# Fitting an antibody to an endonuclease

The site on this endonuclease mixes oily leucines and prolines with acidic and basic side chains, many of them on loops. A binder has to cover the nonpolar parts without cutting charged groups off from water and leaving them unpartnered. Here an antibody Fv is mutated trial by trial, each variant built on the running best and compared with it. Every structure and binding effect described is a computational prediction, not a measurement.

Target sequence: MIHPKLEIVPTDSCIEWTGAHHKNGYGVISLNRKVAHELGVSRVQFVHRASYMQHKGPIPSGLVVRHTCDNKRCYNPEHLLLGTQKDNADDAVERGLSKRN

Starting Fv: VH: QVQLVESGGGVVQPGRSLRLSCAASGFTFRRYSMHWVRQAPGKGLEWVAVIYDRSGITYYADSVKGRFTISRDNSKNTLYLQMNSLRAEDTAVYYCARQGIGISGGPLGMNIWGQGTMVTVSS VL: DIQMTQSPSTLSASVGDRVTITCRASQSVYIWFAWYQQKPGKAPKLLIYKASNLQSGVPLRFSGSGSGTEFTLTISSLQPDDFATYYCQQYQNGYTFGQGTKVEIK

The two are predicted to dock like this:
């Protein structure tokens, strides 16, 4: 267990983080010092990354965790998948382009 | 009845190619990361490759990098391993395996395995 | 790469014995660690995940412990069905198996 607040009941719906959030809109969570040290990560984590680690597994170096629901505060592991920085940028561009026509 | 069934093994000469298949049934295939693991006769288990769930991101063991390609077709519930430039040391039983997921229990190990398919590379 | 070293490589034991197998990782893997059992001619079977969690259907005589770099599989009272080869595996970074420990009849 990475953090008790990341325990969930399975659902297809978004699970919204109600705690602190970064200026960019992503939820943030503080990990226990011992857990963060053992994981080799900083204590402050984006909630979606911490949720992915808790429920789906370690995040390979250089990868990001993407939302399939486009809700930055969602931490439902069913709405989270790995991606590259390029994948994340391409998704945003495609959504922007579809609005023009 | 969760099941994985490998096929495509056989005897080939060094330098040749083979493609292995793994047919999956009884679960939502696209939700799971999938692995190939091999075992040389009389030897231990060696992880070969992973393809992650919906992302399609892949990683390989150093021993096969550049020669093997893992892929999947989610519409056919099938995992593949393309093996090029085969060497004698690639001789093994090849297993496909499903990475388990646990929403409240966290990430599992490889919880479902096929029975394997034999690949023999002989000069 | 994270290397996994099991000891012992082979272990002779009698039914009823307490059996302990250890596995050392070359660097920390936290708790992303599993134990598998394999019998001749069969696929491996997951026993323990997350270092200490028993997979469904695995007898309670099996237990796992450890975190970081040192891990232990214990069989509290060896049964005839337990004569097999056991593999550790880390899944923190890559998916490296140990070399195996064969448990044989004494």
């Amino acid at each position: 267990m990475i953090h008790p607040k990341l325990e969930i009941v399975p659902t297809d719906s978004c699970i919204e983080w109600t705690g602190a959030h970064h200026k960019n809109g992503y939820g943030v969570i503080s990990l226990n010092r011992k857990v963060a040290h053992e994981l080799g990560v900083s204590r402050v984590q984006f909630v979606h990354r911490a949720s992915y680690m808790q429920h789906k597994g370690p995040i390979p170096s250089g990868l990001v965790v993407r939302h399939t629901c486009d809700n930055k505060r969602c931490y439902n592991p069913e709405h989270l998948l790995l991606g590259t920085q390029k994948d994340n940028a391409d998704d945003a561009v495609e959504r922007g382009l579809s609005k023009r026509n | 009845q969760v099941q994985l069934v490998e096929s495509g093994g056989g005897v080939v000469q060094p330098g040749r190619s083979l493609r292995l298949s793994c047919a999956a049934s009884g679960f939502t295939f696209r939700r799971y990361s999938m692995h190939w693991v091999r075992q040389a006769p009389g030897k231990g288990l060696e992880w070969v490759a992973v393809i992650y769930d919906r992302s399609g991101i892949t990683y390989y063991a150093d021993s096969v990098k550049g020669r093997f390609t893992i892929s999947r077709d989610n519409s056919k519930n099938t995992l593949y391993l393309q093996m090029n430039s085969l060497r004698a040391e690639d001789t093994a039983v090849y297993y496909c395996a499903r990475q388990g997921i646990g929403i409240s229990g966290g990430p599992l190990g490889m919880n479902i395995w096929g029975q394997g398919t034999m690949v023999t590379v002989s000069s | 790469d994270i290397q996994m070293t099991q000891s012992p490589s082979t272990l002779s034991a009698s039914v009823g014995d307490r059996v302990t197998i250890t596995c050392r990782a070359s660097q920390s893997v936290y708790i992303w660690f599993a134990w598998y059992q394999q019998k001749p001619g069969k696929a491996p079977k997951l026993l323990i995940y997350k270092a200490s969690n028993l997979q469904s259907g695995v007898p309670l005589r099996f237990s796992g412990s450890g975190s970081g770099t040192e891990f232990t599989l214990t069989i509290s009272s060896l049964q005839p069905d337990d004569f097999a080869t056991y593999y550790c595996q880390q899944y923190q970074n890559g998916y490296t198996f140990g070399q195996g420990t064969k448990v044989e009849i004494k």

Numbering is sequential along each chain, rather than following an antibody scheme. Binder residues are marked VH or VL; unmarked residues belong to the target.

## 1. What happens when two tyrosines become leucines?

With VH Y59L + VL Y30L, predicted affinity increases, and the pair becomes the running best. In CDR-L1, VL Leu30 keeps the tyrosine's contacts with Glu38 and Leu39 and adds Gly40. In CDR-H2, VH Leu59 lets go of Pro60 and Leu63. Elsewhere, VH Arg31 gains a salt bridge to Asp12 and VL Ile31 meets Leu39. The fit may be closer overall, but neither mutation can take sole credit.

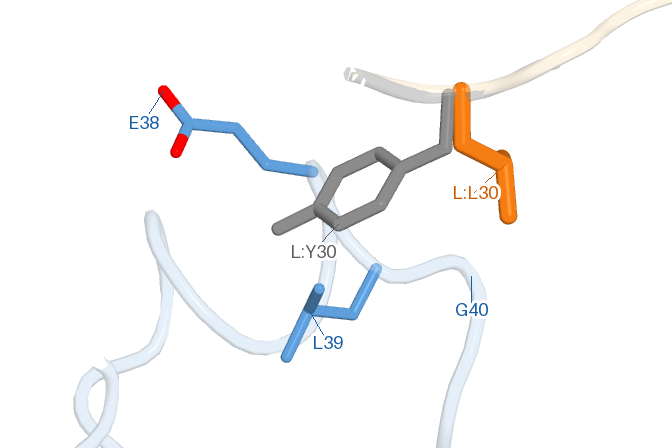
VL Y30L beside Glu38, Leu39 and Gly40, with the old binder overlaid on the new pose: old side chain gray, new one orange, target blue. Dashes in these pictures mark polar contacts in a single prediction; the text goes by what most predictions agree on, which may be fewer bonds.

## 2. Can glutamate replace the CDR-L1 tryptophan?

VL W32E is predicted to diminish binding sharply. VL Trp32 lies across Leu39, Met53, Gly57 and Pro58, while the variant cannot be placed reliably. That largely nonpolar patch probably favors a broad ring over a smaller, charged group.

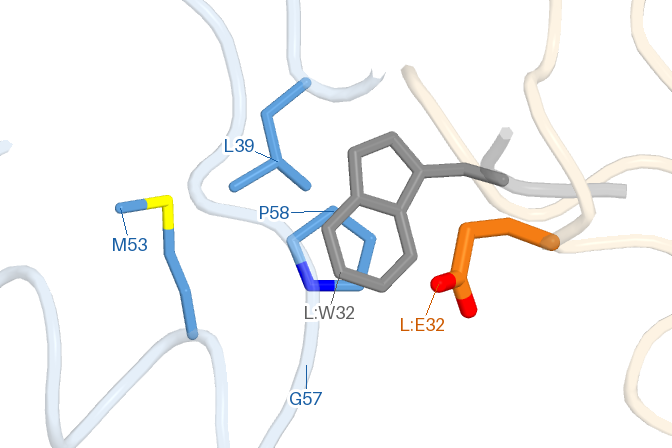
VL W32E with Leu39, Met53, Gly57 and Pro58.

## 3. What does valine do in place of a CDR-H2 serine?

Predicted binding is essentially unchanged by VH S55V, so serine stays. VH Ser55 only grazes Arg66, Leu81 and Leu82, and valine finds no lasting contact. Nearby leucines evidently do not guarantee a reward for added hydrophobicity.

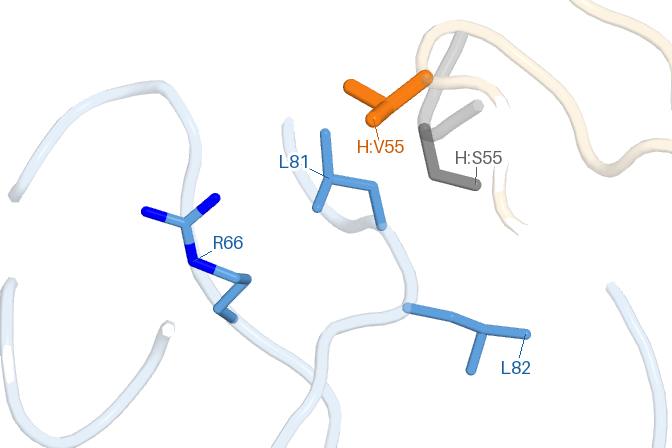
VH S55V with Arg66, Leu81 and Leu82.

## 4. How do a larger CDR-H3 residue and a smaller CDR-L1 residue combine?

VH I103Y + VL L30V scores about level and is not kept. VH Tyr103 retains the isoleucine's contacts with Ile8 and Pro10, reaches Pro77 and hydrogen-bonds to Glu78, but gives up His55, including a backbone hydrogen bond. VL Val30 loses Gly40. The gains and losses may cancel.

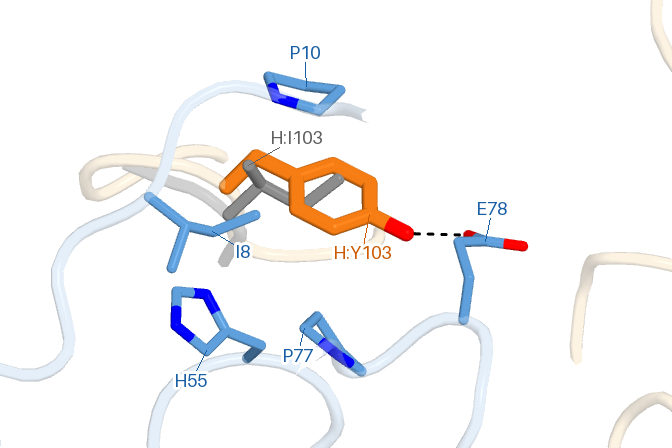
VH I103Y with Ile8, Pro10, His55, Pro77 and Glu78.

## 5. Does side-chain branching matter in CDR-H2?

VH I57L leaves predicted affinity about where it was, and isoleucine remains. Both isomers touch Leu82, with leucine trading Gly83 for Leu63. This oily surface seems to accept either shape.

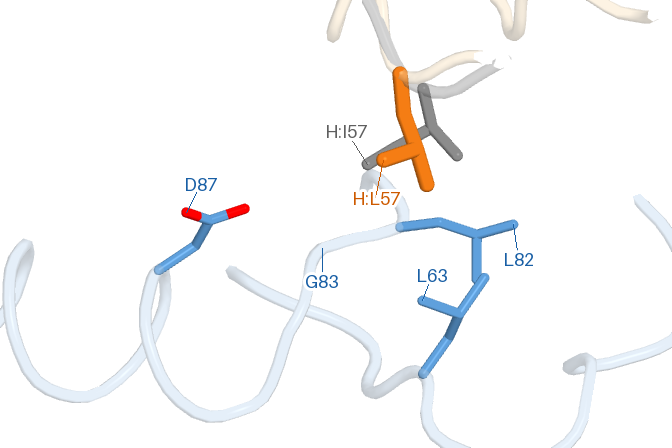
VH I57L with Leu63, Leu82, Gly83 and Asp87.

## 6. What if two aliphatic residues become amides?

VH L108Q + VL I31N makes little difference to predicted binding and is dropped. In CDR-H3, VH Gln108 loses the leucine's contact with Lys56, while VL Asn31 only brushes Glu38 and Leu39, where isoleucine rested. The VH Arg31 bridge to Asp12 also goes. These contacts appear dispensable.

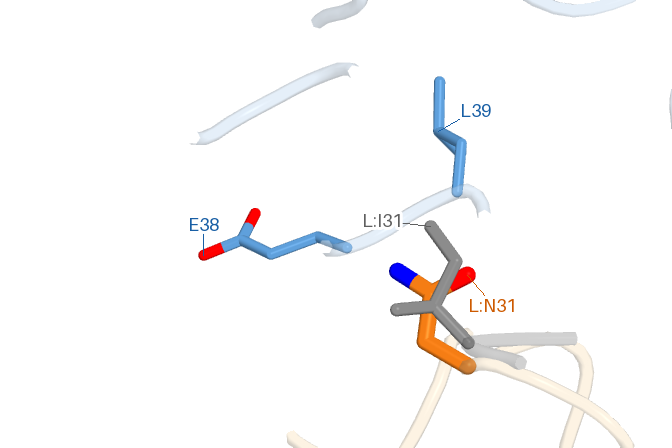
VL I31N with Glu38 and Leu39.

## 7. Can methionine and serine stand in for tyrosine and isoleucine?

Predicted affinity decreases steeply with VH Y52M + VH I103S. In CDR-H2, VH Met52 still touches Leu82, as tyrosine did. VH Ser103, however, loses Ile8, Pro10 and the backbone hydrogen bond to His55. Uncovering that nonpolar surface is a plausible cost, though the missing aromatic ring may matter too.

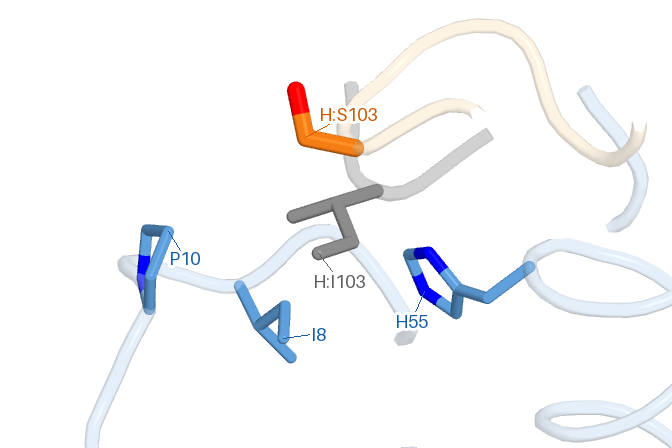
VH I103S with Ile8, Pro10 and His55.

## 8. What do histidine in CDR-H1 and valine in CDR-L3 change?

VH R30H + VL Q92V is neither superior nor inferior by the score, and is set aside. Neither residue at VH 30 holds a steady contact. VL Val92 skims Pro58 and Pro60, where glutamine skimmed only Pro58. Both positions look peripheral.

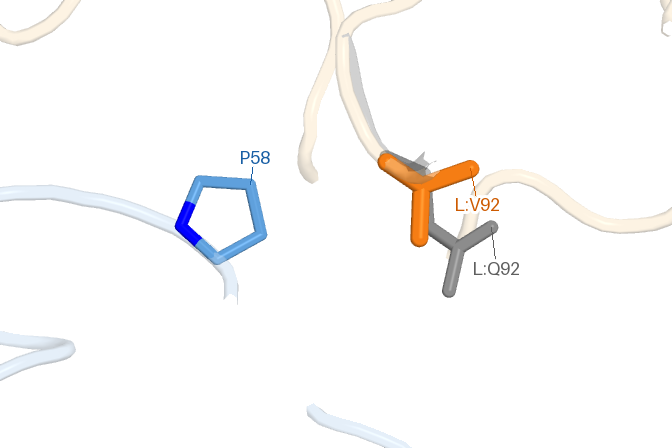
VL Q92V with Pro58.

## 9. How does a positive charge fare in CDR-H3?

With VH L108R, predicted binding holds steady, so leucine stays. Arginine gives up the contact with Lys56 and finds no replacement. Its long, flexible side chain may simply keep the charge in water.

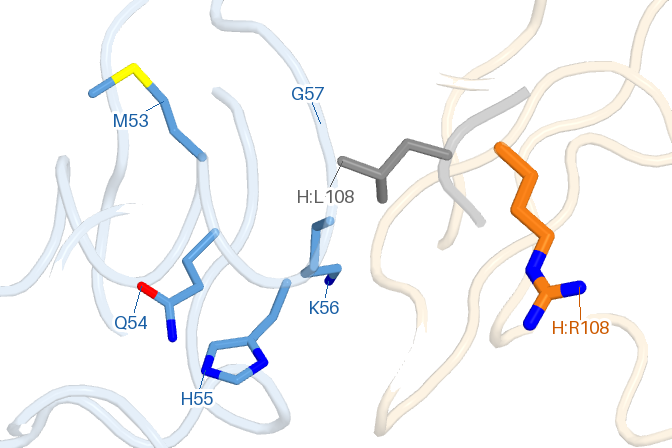
VH L108R with the stretch from Met53 to Gly57.

## 10. What comes of adding an aromatic ring and an acid?

VH S104F + VL N93E is predicted to boost binding, and both mutations join the running best. VH Phe104 in CDR-H3 rests against Pro10, where serine had no stable partner. In CDR-L3, VL Glu93 keeps asparagine's hydrogen bond to the Ser61 backbone, adds one to its side chain and nestles against it. Ring-on-proline packing and a carboxylate accepting hydrogen bonds are both favorable chemistry, and either could contribute.

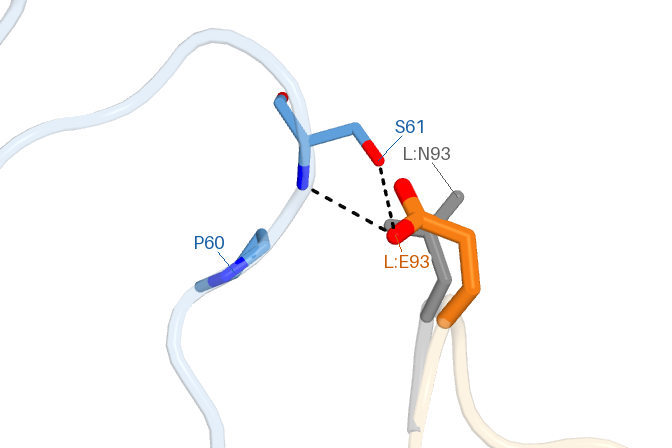
VL N93E with Pro60 and Ser61.

## 11. Can leucine take the place of that glutamate?

VL E93L is inferior by the score, so glutamate is retained. Leucine cannot hydrogen-bond through its side chain and loses all steady contact with Ser61. This single change suggests that the polar pairing matters; a restored bridge from VH Arg31 to Asp12 does not compensate.

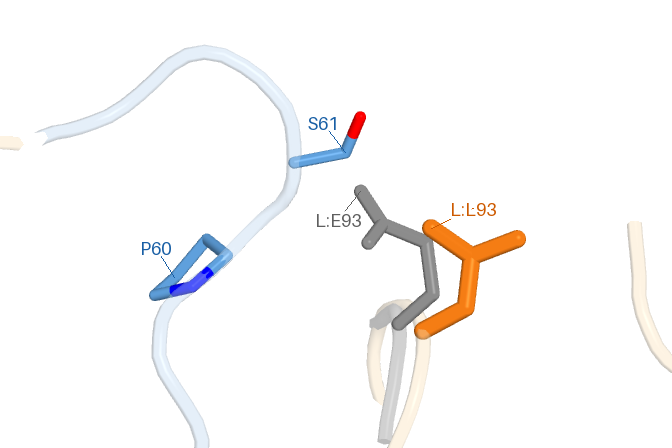
VL E93L with Pro60 and Ser61.

## 12. What if a CDR-H2 tyrosine is trimmed to alanine?

Predicted binding is greatly reduced by VH Y52A. VH Tyr52 leans on Leu82, and the alanine variant has no dependable modelled position on the target. The ring may both cover the leucine and brace its own loop, jobs a methyl group could hardly do.

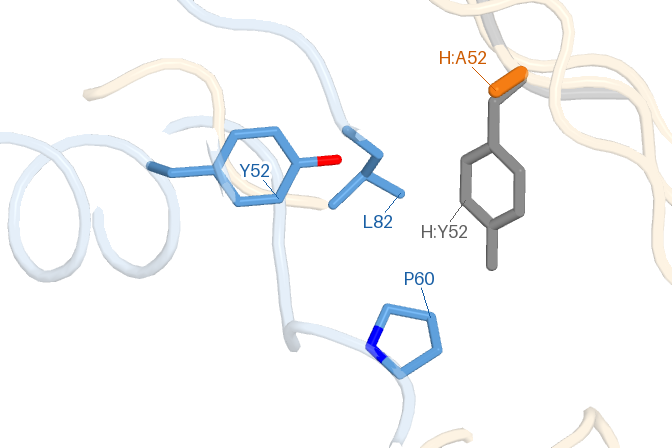
VH Y52A, overlaid on the earlier design's pose, with the target's Tyr52, Pro60 and Leu82.

## 13. Is there room for two more rings?

VH S55H + VH L108Y leaves predicted affinity much the same and is not adopted. VH His55 settles against Leu81, which serine only grazed, while VH Tyr108 loses Lys56. VH Arg54 gains a salt bridge to Glu78 but also nears the like charge of Lys56, so the effects may offset each other.

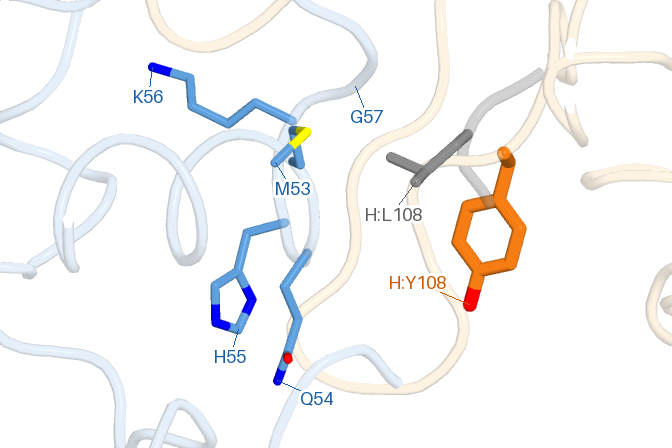
VH L108Y with the stretch from Met53 to Gly57.

## 14. Are arginine and lysine interchangeable in CDR-H1?

For VH R31K, predicted binding is about unchanged, and arginine stays. Lysine preserves the salt bridge to Glu78 while losing the packing against it. Charge probably counts for more here than shape.

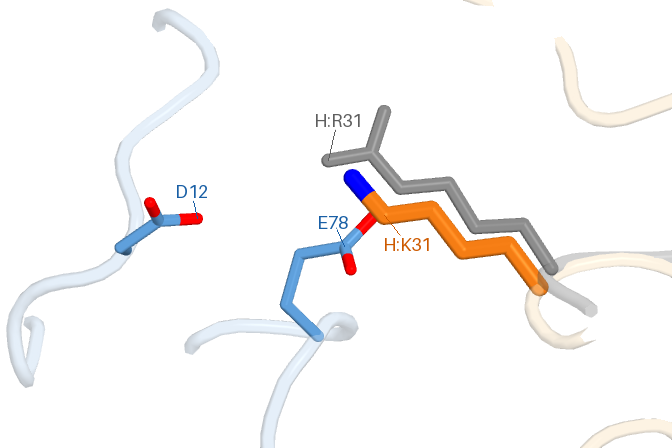
VH R31K with Asp12 and Glu78.

## 15. What follows from removing one aspartate and adding another?

VH D53T + VH L108D is far inferior by the score. In CDR-H2, VH Thr53 loses the aspartate's salt bridge to Lys56, and VH Asp108 does not take it over, losing even the leucine's contact there. The broken ion pair is a likely cost, but the new acid could also be responsible.

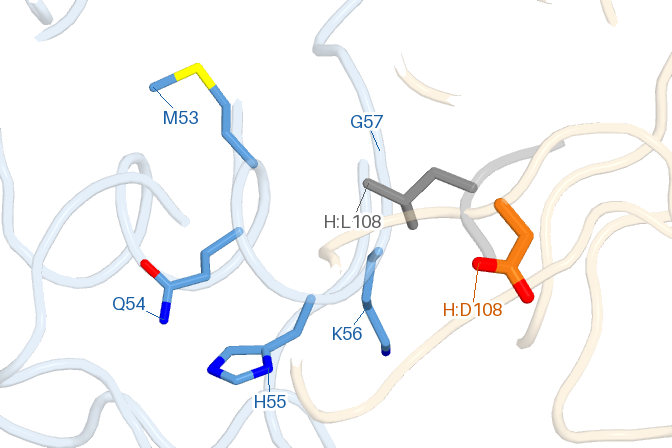
VH L108D with the stretch from Met53 to Gly57.

## 16. How does that new aspartate fare alongside a tryptophan?

VH R54W + VH L108D brings a large decrease in predicted affinity. In CDR-H2, VH Trp54 still touches Leu81 but lacks arginine's hydrogen bond to the Glu78 backbone. VH Asp108 meets Gly57 instead of Lys56. Aspartate is common to this setback and the previous one, which makes it suspect, though it is never tested alone.

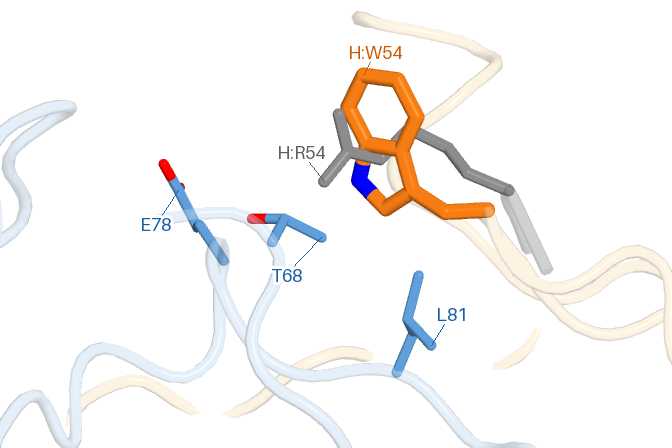
VH R54W with Thr68, Glu78 and Leu81.

## 17. What happens when a CDR-H3 glycine gains a side chain?

Predicted binding is improved by VH G109I, which enters the running best. Neither residue has a steady target contact, so direct packing cannot explain this. Around it, VH Gln99 gains a hydrogen bond to the Lys56 backbone, VH Ile103 reaches Glu78 and VH Leu108 meets His55. Isoleucine may restrict the loop to a better-fitting shape.

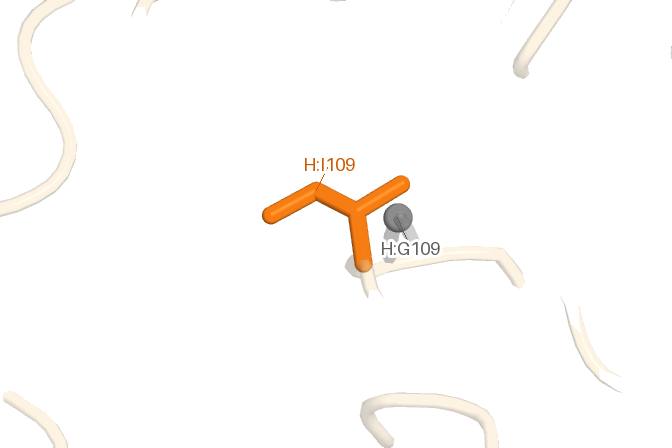
VH G109I, with no target residue close enough to draw.

## 18. How does CDR-H2 respond to alanine and proline?

VH I57A + VH L59P is predicted to diminish binding severely and is discarded. VH Ala57 keeps Leu63 but loses isoleucine's packing against Leu82 and Gly83, despite a new backbone hydrogen bond with Leu82. VH Pro59 leaves Pro60, which leucine touches in the running best, and only brushes Leu63. Lost bulk, a backbone strained by proline, or both may be responsible.

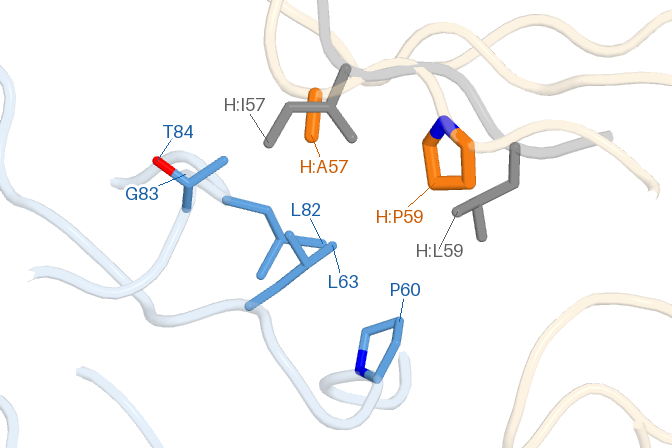
VH I57A + VH L59P with Pro60, Leu63, Leu82, Gly83 and Thr84.

## The resulting design

The overall best, from trial 17, carries VH Y59L + VH S104F + VH G109I + VL Y30L + VL N93E. It is far superior to the start by the score, and its interface is predicted with confidence.

Final Fv: VH: QVQLVESGGGVVQPGRSLRLSCAASGFTFRRYSMHWVRQAPGKGLEWVAVIYDRSGITLYADSVKGRFTISRDNSKNTLYLQMNSLRAEDTAVYYCARQGIGIFGGPLIMNIWGQGTMVTVSS VL: DIQMTQSPSTLSASVGDRVTITCRASQSVLIWFAWYQQKPGKAPKLLIYKASNLQSGVPLRFSGSGSGTEFTLTISSLQPDDFATYYCQQYQEGYTFGQGTKVEIK

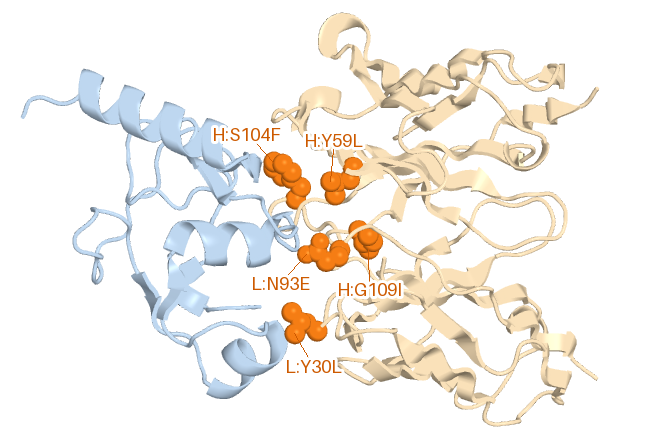
The final complex, target pale blue and binder pale orange, with side chains that differ from the start as orange spheres.

## What this target wants

The predictions most clearly favor two aromatic anchors: VL Trp32 over Leu39 and Pro58, and VH Tyr52 against Leu82. Around them, they favor nonpolar bulk at VH 57 near Leu63 and Leu82, and at VH 103 near Ile8. VH Phe104 against Pro10 and VL Leu30 against Leu39 also feature, though each arrives in a paired change.

The polar partners they favor are glutamate at VL 93 for Ser61 and a positive charge at VH 31 for Glu78. Less certainly, they support keeping VH Asp53 for Lys56 and VH Arg54 for the Glu78 backbone. Isoleucine beats glycine at VH 109, perhaps by shaping the loop.

The predictions argue against shrinking either anchor, putting an acid at VL 32 or making VL 93 oily. Paired changes also counsel caution with small residues at VH 57 and VH 103, proline at VH 59, and aspartate at the otherwise tolerant VH 108.